# Designing a minibinder for a hemerythrin domain-containing protein

The target is a hemerythrin domain-containing protein from Alphaproteobacteria: MLGIAEGILQDLHNDHSEVDSLMDRITGSGDGTEREALFEEMKTKLLAHAHAEQEVLYRPLEASRSEASRSFAHEGTNEHQILEKQLQKLSTEGDKTSEQWAAELKVLRELVEHHVKEEESTGFGCARHDFGKDELEAMAQRFQTRKAQLMTRVAA

The starting binder has 71 residues: EEESEEEESEEELGGYTREEFIRTVKIYAALFESLERKLREAEGGEEAKEIILEMEALAASFLAFLEQALQ

Predicted complex (target, then binder):
Amino acid sequence: MLGIAEGILQDLHNDHSEVDSLMDRITGSGDGTEREALFEEMKTKLLAHAHAEQEVLYRPLEASRSEASRSFAHEGTNEHQILEKQLQKLSTEGDKTSEQWAAELKVLRELVEHHVKEEESTGFGCARHDFGKDELEAMAQRFQTRKAQLMTRVAA
Amino acid sequence: EEESEEEESEEELGGYTREEFIRTVKIYAALFESLERKLREAEGGEEAKEIILEMEALAASFLAFLEQALQ
């Protein structure tokens, strides 16, 4: 039984898998109505994930005594801003079946994949170094609560 | 160690430090290099068109980042 990632780290991994699955479903959908619904679901989940992750994980890492942790968190904060701008662009365009929109989605996917790769390697290492198991569990509770609040706001 | 003035200057890049700005530029550069390579290897006009559209979208994303950083 390979280890369950500690606390918030398991939650982050699960969210990344869910977003990746939604990206596949959006790409595979040819129906504009279905694509719109899938995109709105992915956007809501990705924004809530990114904001909760920023508040609960990245903010403490920015205050870390470890230079590696601070550097990772600063880079991840920049990546969140870029992802959010690309999401906004995709969201405001009316024709989500066009070749242009598909190209913009590919850009979003590459940005997300870069972020996830760095977070699940370097970032998880930093978090495990900085926080004990009980702390990661407490962060998981805050992350889920905050994400739920943010999903209500974004969906509205 | 005379960096107090530089510290304030860095925050005026839309909340990005100079280091954060440079790291972000490097992310975009790596993505452009990947697309350039794919374009050279493209096996037809349709594939090349899709890659060019992605490069255009990536450029727009980069410009949006620059606008944020230069506010």

The site lies on target helices, where nonpolar I82, A103, V107 and L111 sit among polar and charged residues such as N78, Q86, K89, E99, K106, E110 and H114. The binder faces them mainly with its helices 2 and 3. Every structure and binding outcome described here is computed, not measured.

## 1. L35E

Binder L35, on helix 2, only grazes target E110. What happens if it becomes a glutamate?

Prediction: Predicted binding is about the same. The binder adopts a different pose, in which E35 has no stable target contact. L35 stays.

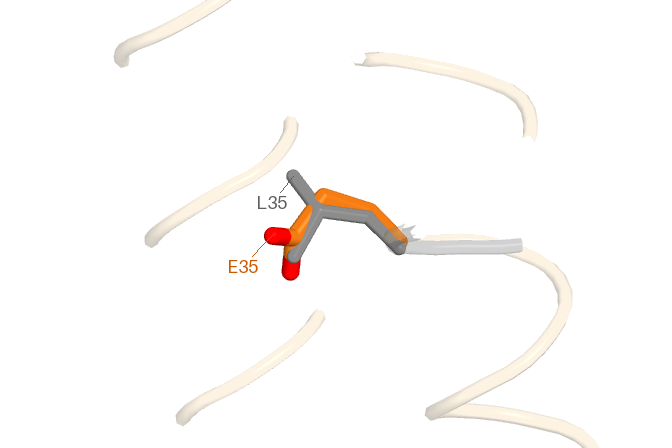
L35E, with the old binder laid onto the new pose and no target residue near enough to draw; close-ups show old side chains in gray, new ones in orange and target residues in blue. Each close-up shows one of several predicted models, with close polar atoms joined by dashes; the discussion ignores those that don't recur across predictions.

## 2. L31G

Binder L31, also on helix 2, rests against target E110 and L111. What does removing its side chain do?

Prediction: The design is predicted to bind far worse, and no reliable pose emerges. Glycine probably costs both nonpolar contact and helix stability.

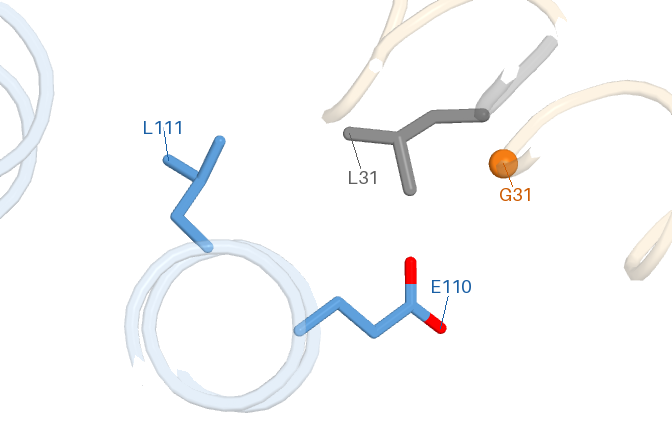
L31G beside target E110 and L111.

## 3. A60P

Binder A60, on helix 3, lightly brushes target K89. How does proline fare here?

Prediction: Predicted binding is far weaker, and the binder cannot be placed with confidence. Proline lacks the backbone hydrogen-bond donor that a helix uses, so it likely disrupts helix 3.

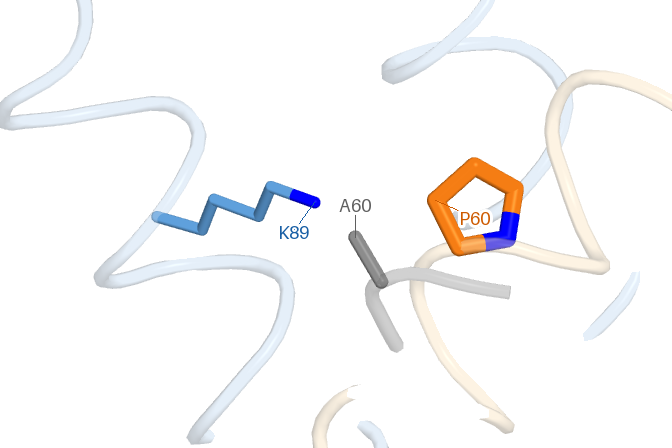
A60P beside target K89.

## 4. L31E

What if binder L31, lying against target E110 and L111, becomes negatively charged?

Prediction: The predicted effect is roughly neutral, and L31 stays. E31 contacts and hydrogen-bonds to target H114 and forms a salt bridge with K117. These contacts may offset the lost packing, but the pose changes, so they do not show that glutamate suits leucine's original place.

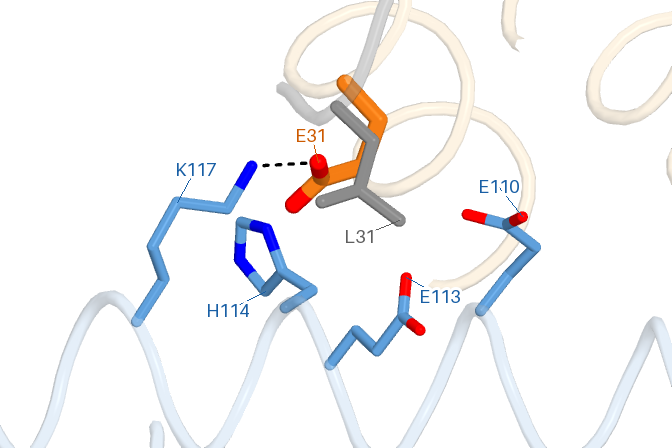
L31E with target E110, E113, H114 and K117, the old binder laid onto the new pose.

## 5. K49G

Binder K49, on helix 3, forms a salt bridge with target E99. What follows from a glycine here?

Prediction: The design is predicted to bind about as well. G49 makes no lasting target contact, which suggests that this bridge contributes little. The starting binder remains the best design so far.

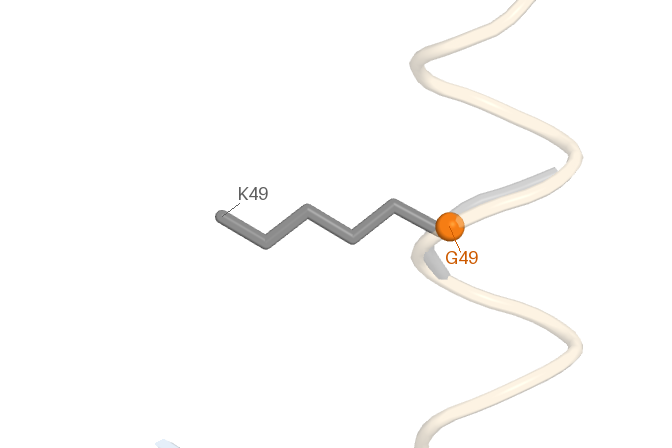
K49G, with the old binder laid onto the new pose and no target residue near enough to draw.

## 6. A57V

Binder A57, on helix 3, sits against target A103 and E104. What does the larger, branched valine do?

Prediction: This replacement is predicted to strengthen binding greatly, and it is carried forward. V57 keeps those neighbours and reaches target V107, plausibly filling nonpolar space.

Contacts also shift elsewhere. Binder Y16 gains a hydrogen bond to target K85, binder R23 moves from target S71 to H74, binder I27 moves from target H114 to E75, and binder K49 loses its salt bridge. The gain may therefore reflect a wider adjustment of the interface.

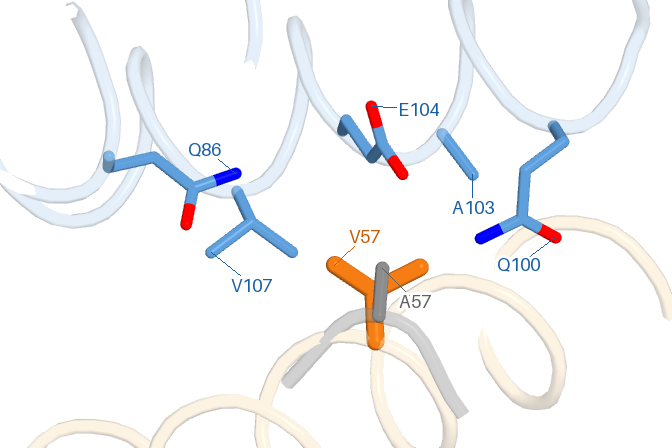
A57V among target Q86, Q100, A103, E104 and V107.

## 7. Y28W/A30Y

On helix 2, binder Y28 leans on target I82, while binder A30 just reaches target H114. What happens when both grow?

Prediction: The result is expected to be a far weaker binder than the best design so far. No dependable pose is found. The larger rings may crowd the interface or the binder's fold, and either replacement could be responsible.

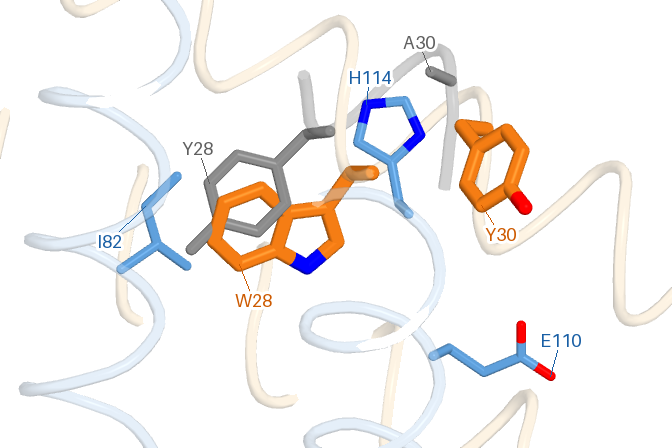
Y28W/A30Y with target I82, E110 and H114.

## 8. E54Y

Binder E54, on helix 3, contacts target K106 but lies near the like-charged E110. How does an uncharged tyrosine compare?

Prediction: Predicted binding is essentially unchanged, so E54 stays. Y54 lies against target A103 and K106. Binder R23 gains contact with target N78, while binder E50 loses a salt bridge to target K106. The gains and losses may cancel.

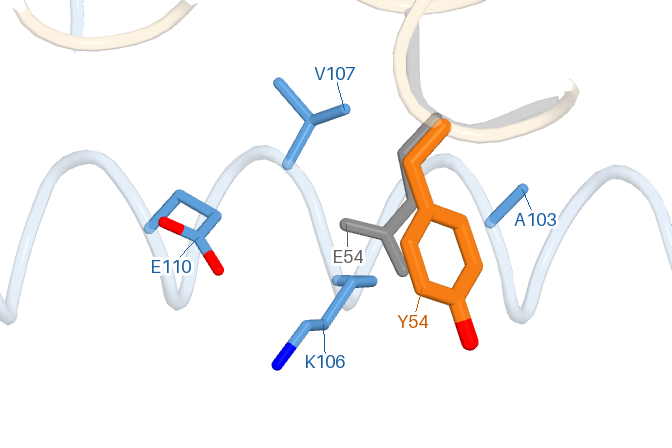
E54Y with target A103, K106, V107 and E110.

## 9. L31H

Binder L31 now touches target E110, L111 and H114. What does histidine do in its place?

Prediction: It is predicted to weaken binding sharply. H31 keeps the same neighbours, while binder L35 loses target E110 and binder E54 gains target V107. These contacts hardly explain so large a drop. A flat, polar ring may be costly to bury where leucine fits.

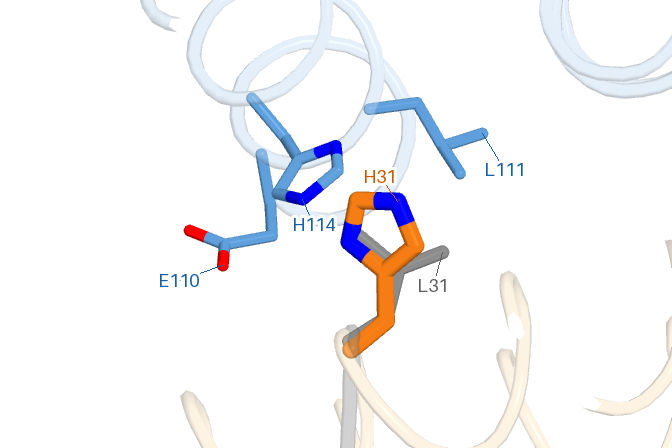
L31H beside target E110, L111 and H114.

## 10. S34G

Binder S34, on helix 2, hydrogen-bonds to target E110. What is the effect of glycine?

Prediction: The predicted effect is negative. G34 has no persistent target contact. Losing the hydroxyl that pairs with the target's carboxylate is a likely cause, though a more flexible helix could contribute.

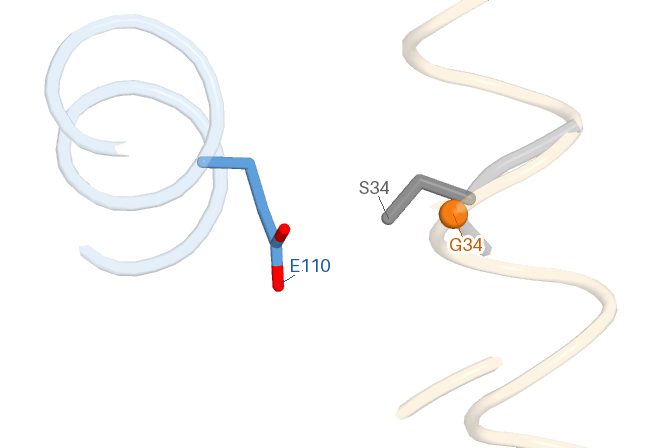
S34G beside target E110.

## 11. K49R/S61N

On helix 3, binder K49 now lacks a stable target contact, and binder S61 only skims target Q86. What do arginine and asparagine change?

Prediction: The design is predicted to bind better, and both replacements join A57V. R49 forms a salt bridge with target E99, and N61 hydrogen-bonds to target Q86 and K89. The longer side chains probably reach their polar partners more easily, but neither can be credited alone.

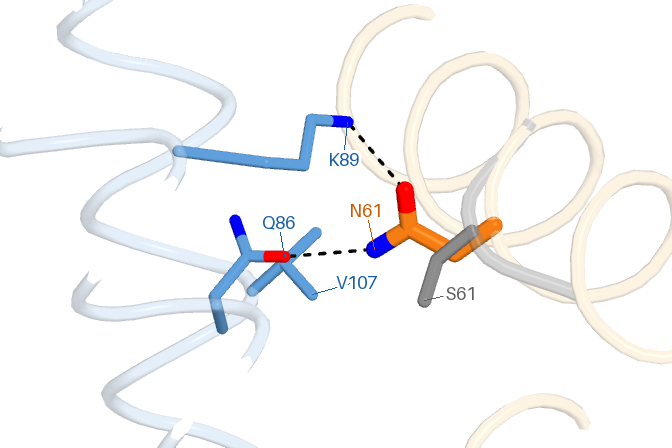
S61N with target Q86, K89 and V107.

## 12. E54A

Binder E54 still touches target K106, close to the negative E110. What if it shrinks to alanine?

Prediction: Predicted binding is stronger, making this the best design so far. A54 keeps the K106 contact without the charge repulsion. Tyrosine also removes the charge, yet brings no gain in the earlier design, so alanine's small size or preference for helices may matter too.

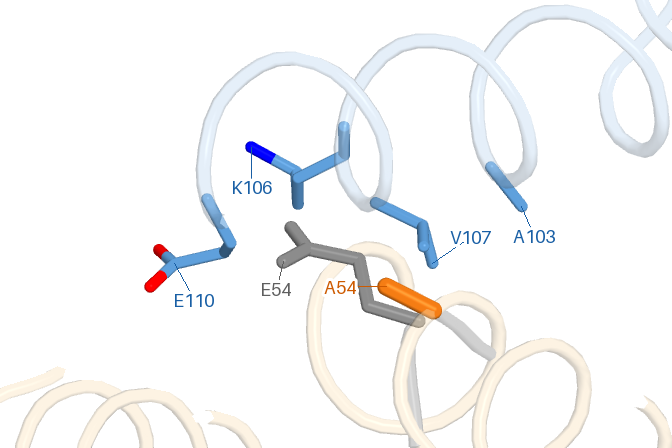
E54A with target A103, K106, V107 and E110.

## 13. L35M/L58E

Binder L35 now rests on target E110, and binder L58, on helix 3, meets target V107. How do methionine and glutamate fare in their respective places?

Prediction: The pair is predicted to bind far worse. M35 touches target V107 and E110, E58 stays against V107, and binder E20 loses its backbone hydrogen bond to target N78. A charge pressed against nonpolar valine is a plausible cause, although L58E is not tested alone.

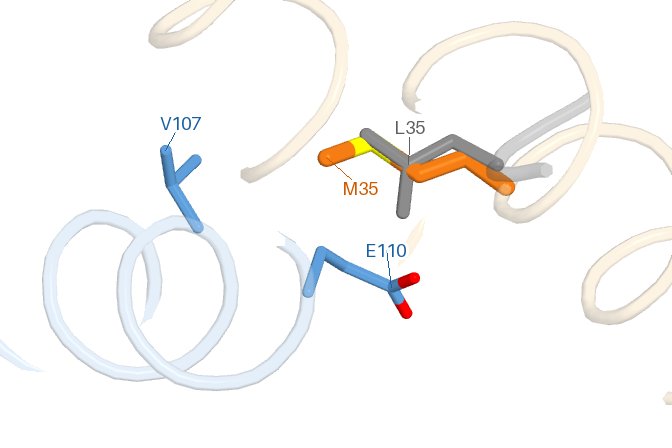
L35M beside target V107 and E110.

## 14. L35K

What happens if binder L35, in contact with target E110, becomes a positively charged lysine?

Prediction: This design is expected to be a weaker binder. K35 keeps the contact and forms a salt bridge with E110, but binder K38 loses its packing against that residue. The lysines may compete, so a new bridge need not be a net gain.

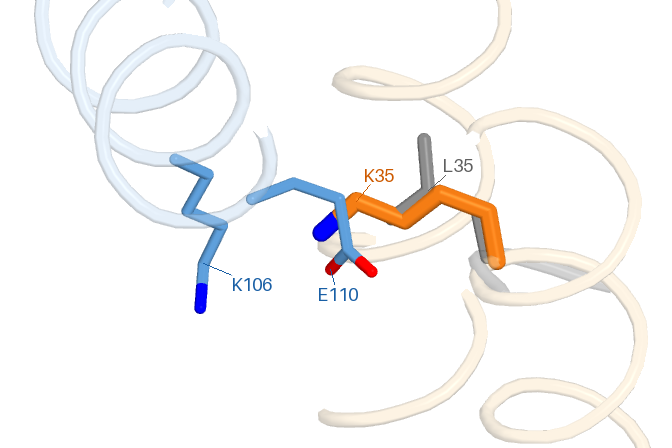
L35K beside target K106 and E110.

## 15. V57A

Binder V57 nestles against target A103, E104 and V107. What does returning to alanine do?

Prediction: Predicted binding holds about level, and V57 is retained. A57 packs only against A103, while binder N61 gains a hydrogen bond to target E104. That bond may compensate, suggesting that valine's value depends on the surrounding sequence.

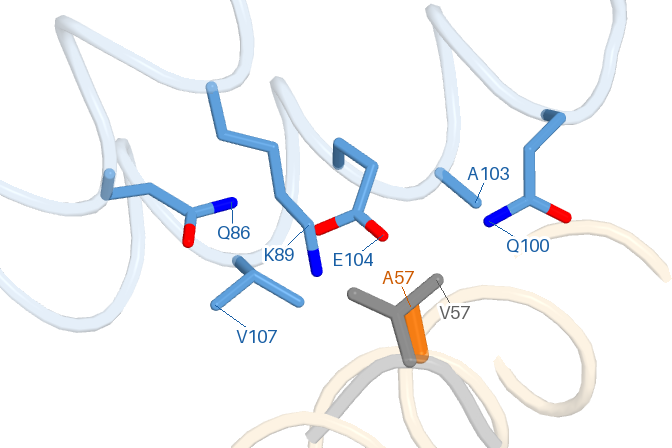
V57A among target Q86, K89, Q100, A103, E104 and V107.

## 16. E1Q

Binder E1 sits in a loop with no regular target contact. What comes of removing its side-chain charge?

Prediction: The predicted effect is negligible, and E1 stays. Q1 does not engage the target either, which probably explains the result.

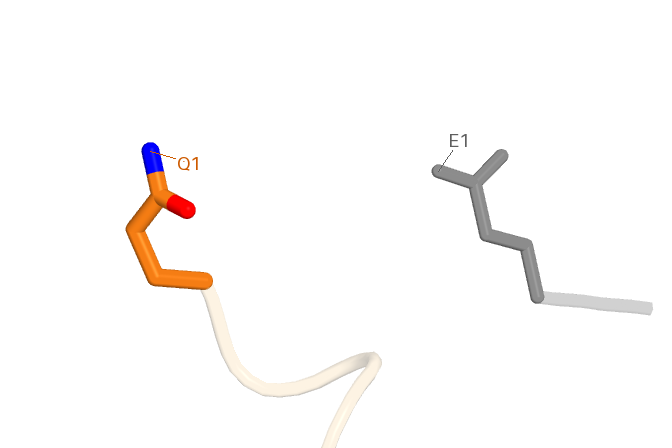
E1Q, with the old binder laid onto the new pose and no target residue near enough to draw.

## 17. I27L/R49Y

Binder I27, on helix 2, contacts target N78, E79 and I82, while binder R49 pairs with target E99. How do leucine and tyrosine compare?

Prediction: The design is expected to bind about equally well, and neither replacement is kept. L27 touches target E79, I82 and H114, while Y49 rests against E99 and hydrogen-bonds to it. Binder E20 loses its backbone hydrogen bond to target N78. The old and new contacts appear roughly equivalent overall.

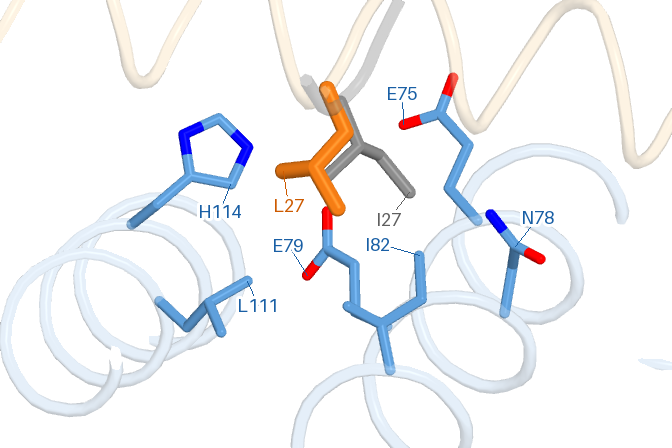
I27L among target E75, N78, E79, I82, L111 and H114.

## 18. L31N/L35A

Binder L31 lies against target E110, L111 and H114, and binder L35 against E110. What do a polar asparagine and a small alanine do here?

Prediction: Predicted binding is much weaker. Both new side chains only graze those partners. Lost packing along helix 2 is the likely reason, though the share of each replacement is unknown.

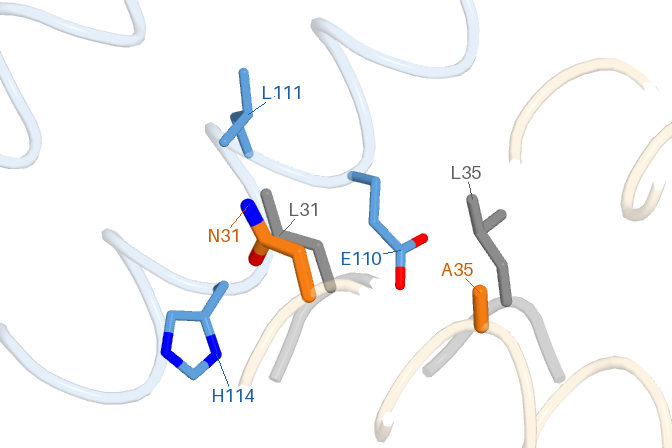
L31N/L35A with target E110, L111 and H114.

## What this target wants from a binder

The best design overall carries K49R/E54A/A57V/S61N and is predicted to bind far better than the start: EEESEEEESEEELGGYTREEFIRTVKIYAALFESLERKLREAEGGEEAREIILAMEVLAANFLAFLEQALQ

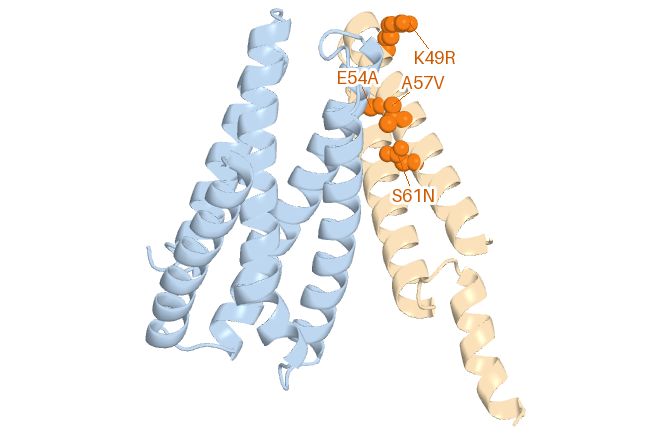
The final complex, with the target in pale blue, the binder in pale orange and side chains that differ from the start as orange spheres.

On binder helix 2, the predictions favor leucine at 31 against target E110, L111 and H114. Around target E110, they favor a hydrogen-bonding serine at 34 and leucine at 35, with binder K38 supplying a salt bridge. An aliphatic residue at 27 covers target I82, while binder E20, R23 and T24 engage target N78, though these last positions are untested.

On helix 3, the predictions favor a small, neutral residue at 54 and nonpolar side chains at 57 and 58 near target V107. Valine at 57 matters greatly in the starting sequence but little in the final one. Arginine at 49 and asparagine at 61 are favored together, as partners for target E99 and for Q86 and K89, respectively.

The predictions argue against proline at 60, glycine at 31 or 34, histidine at 31 and lysine at 35. Paired replacements also suggest avoiding extra bulk at 28 and 30, shorter side chains at 31 and 35, and a charge facing target V107.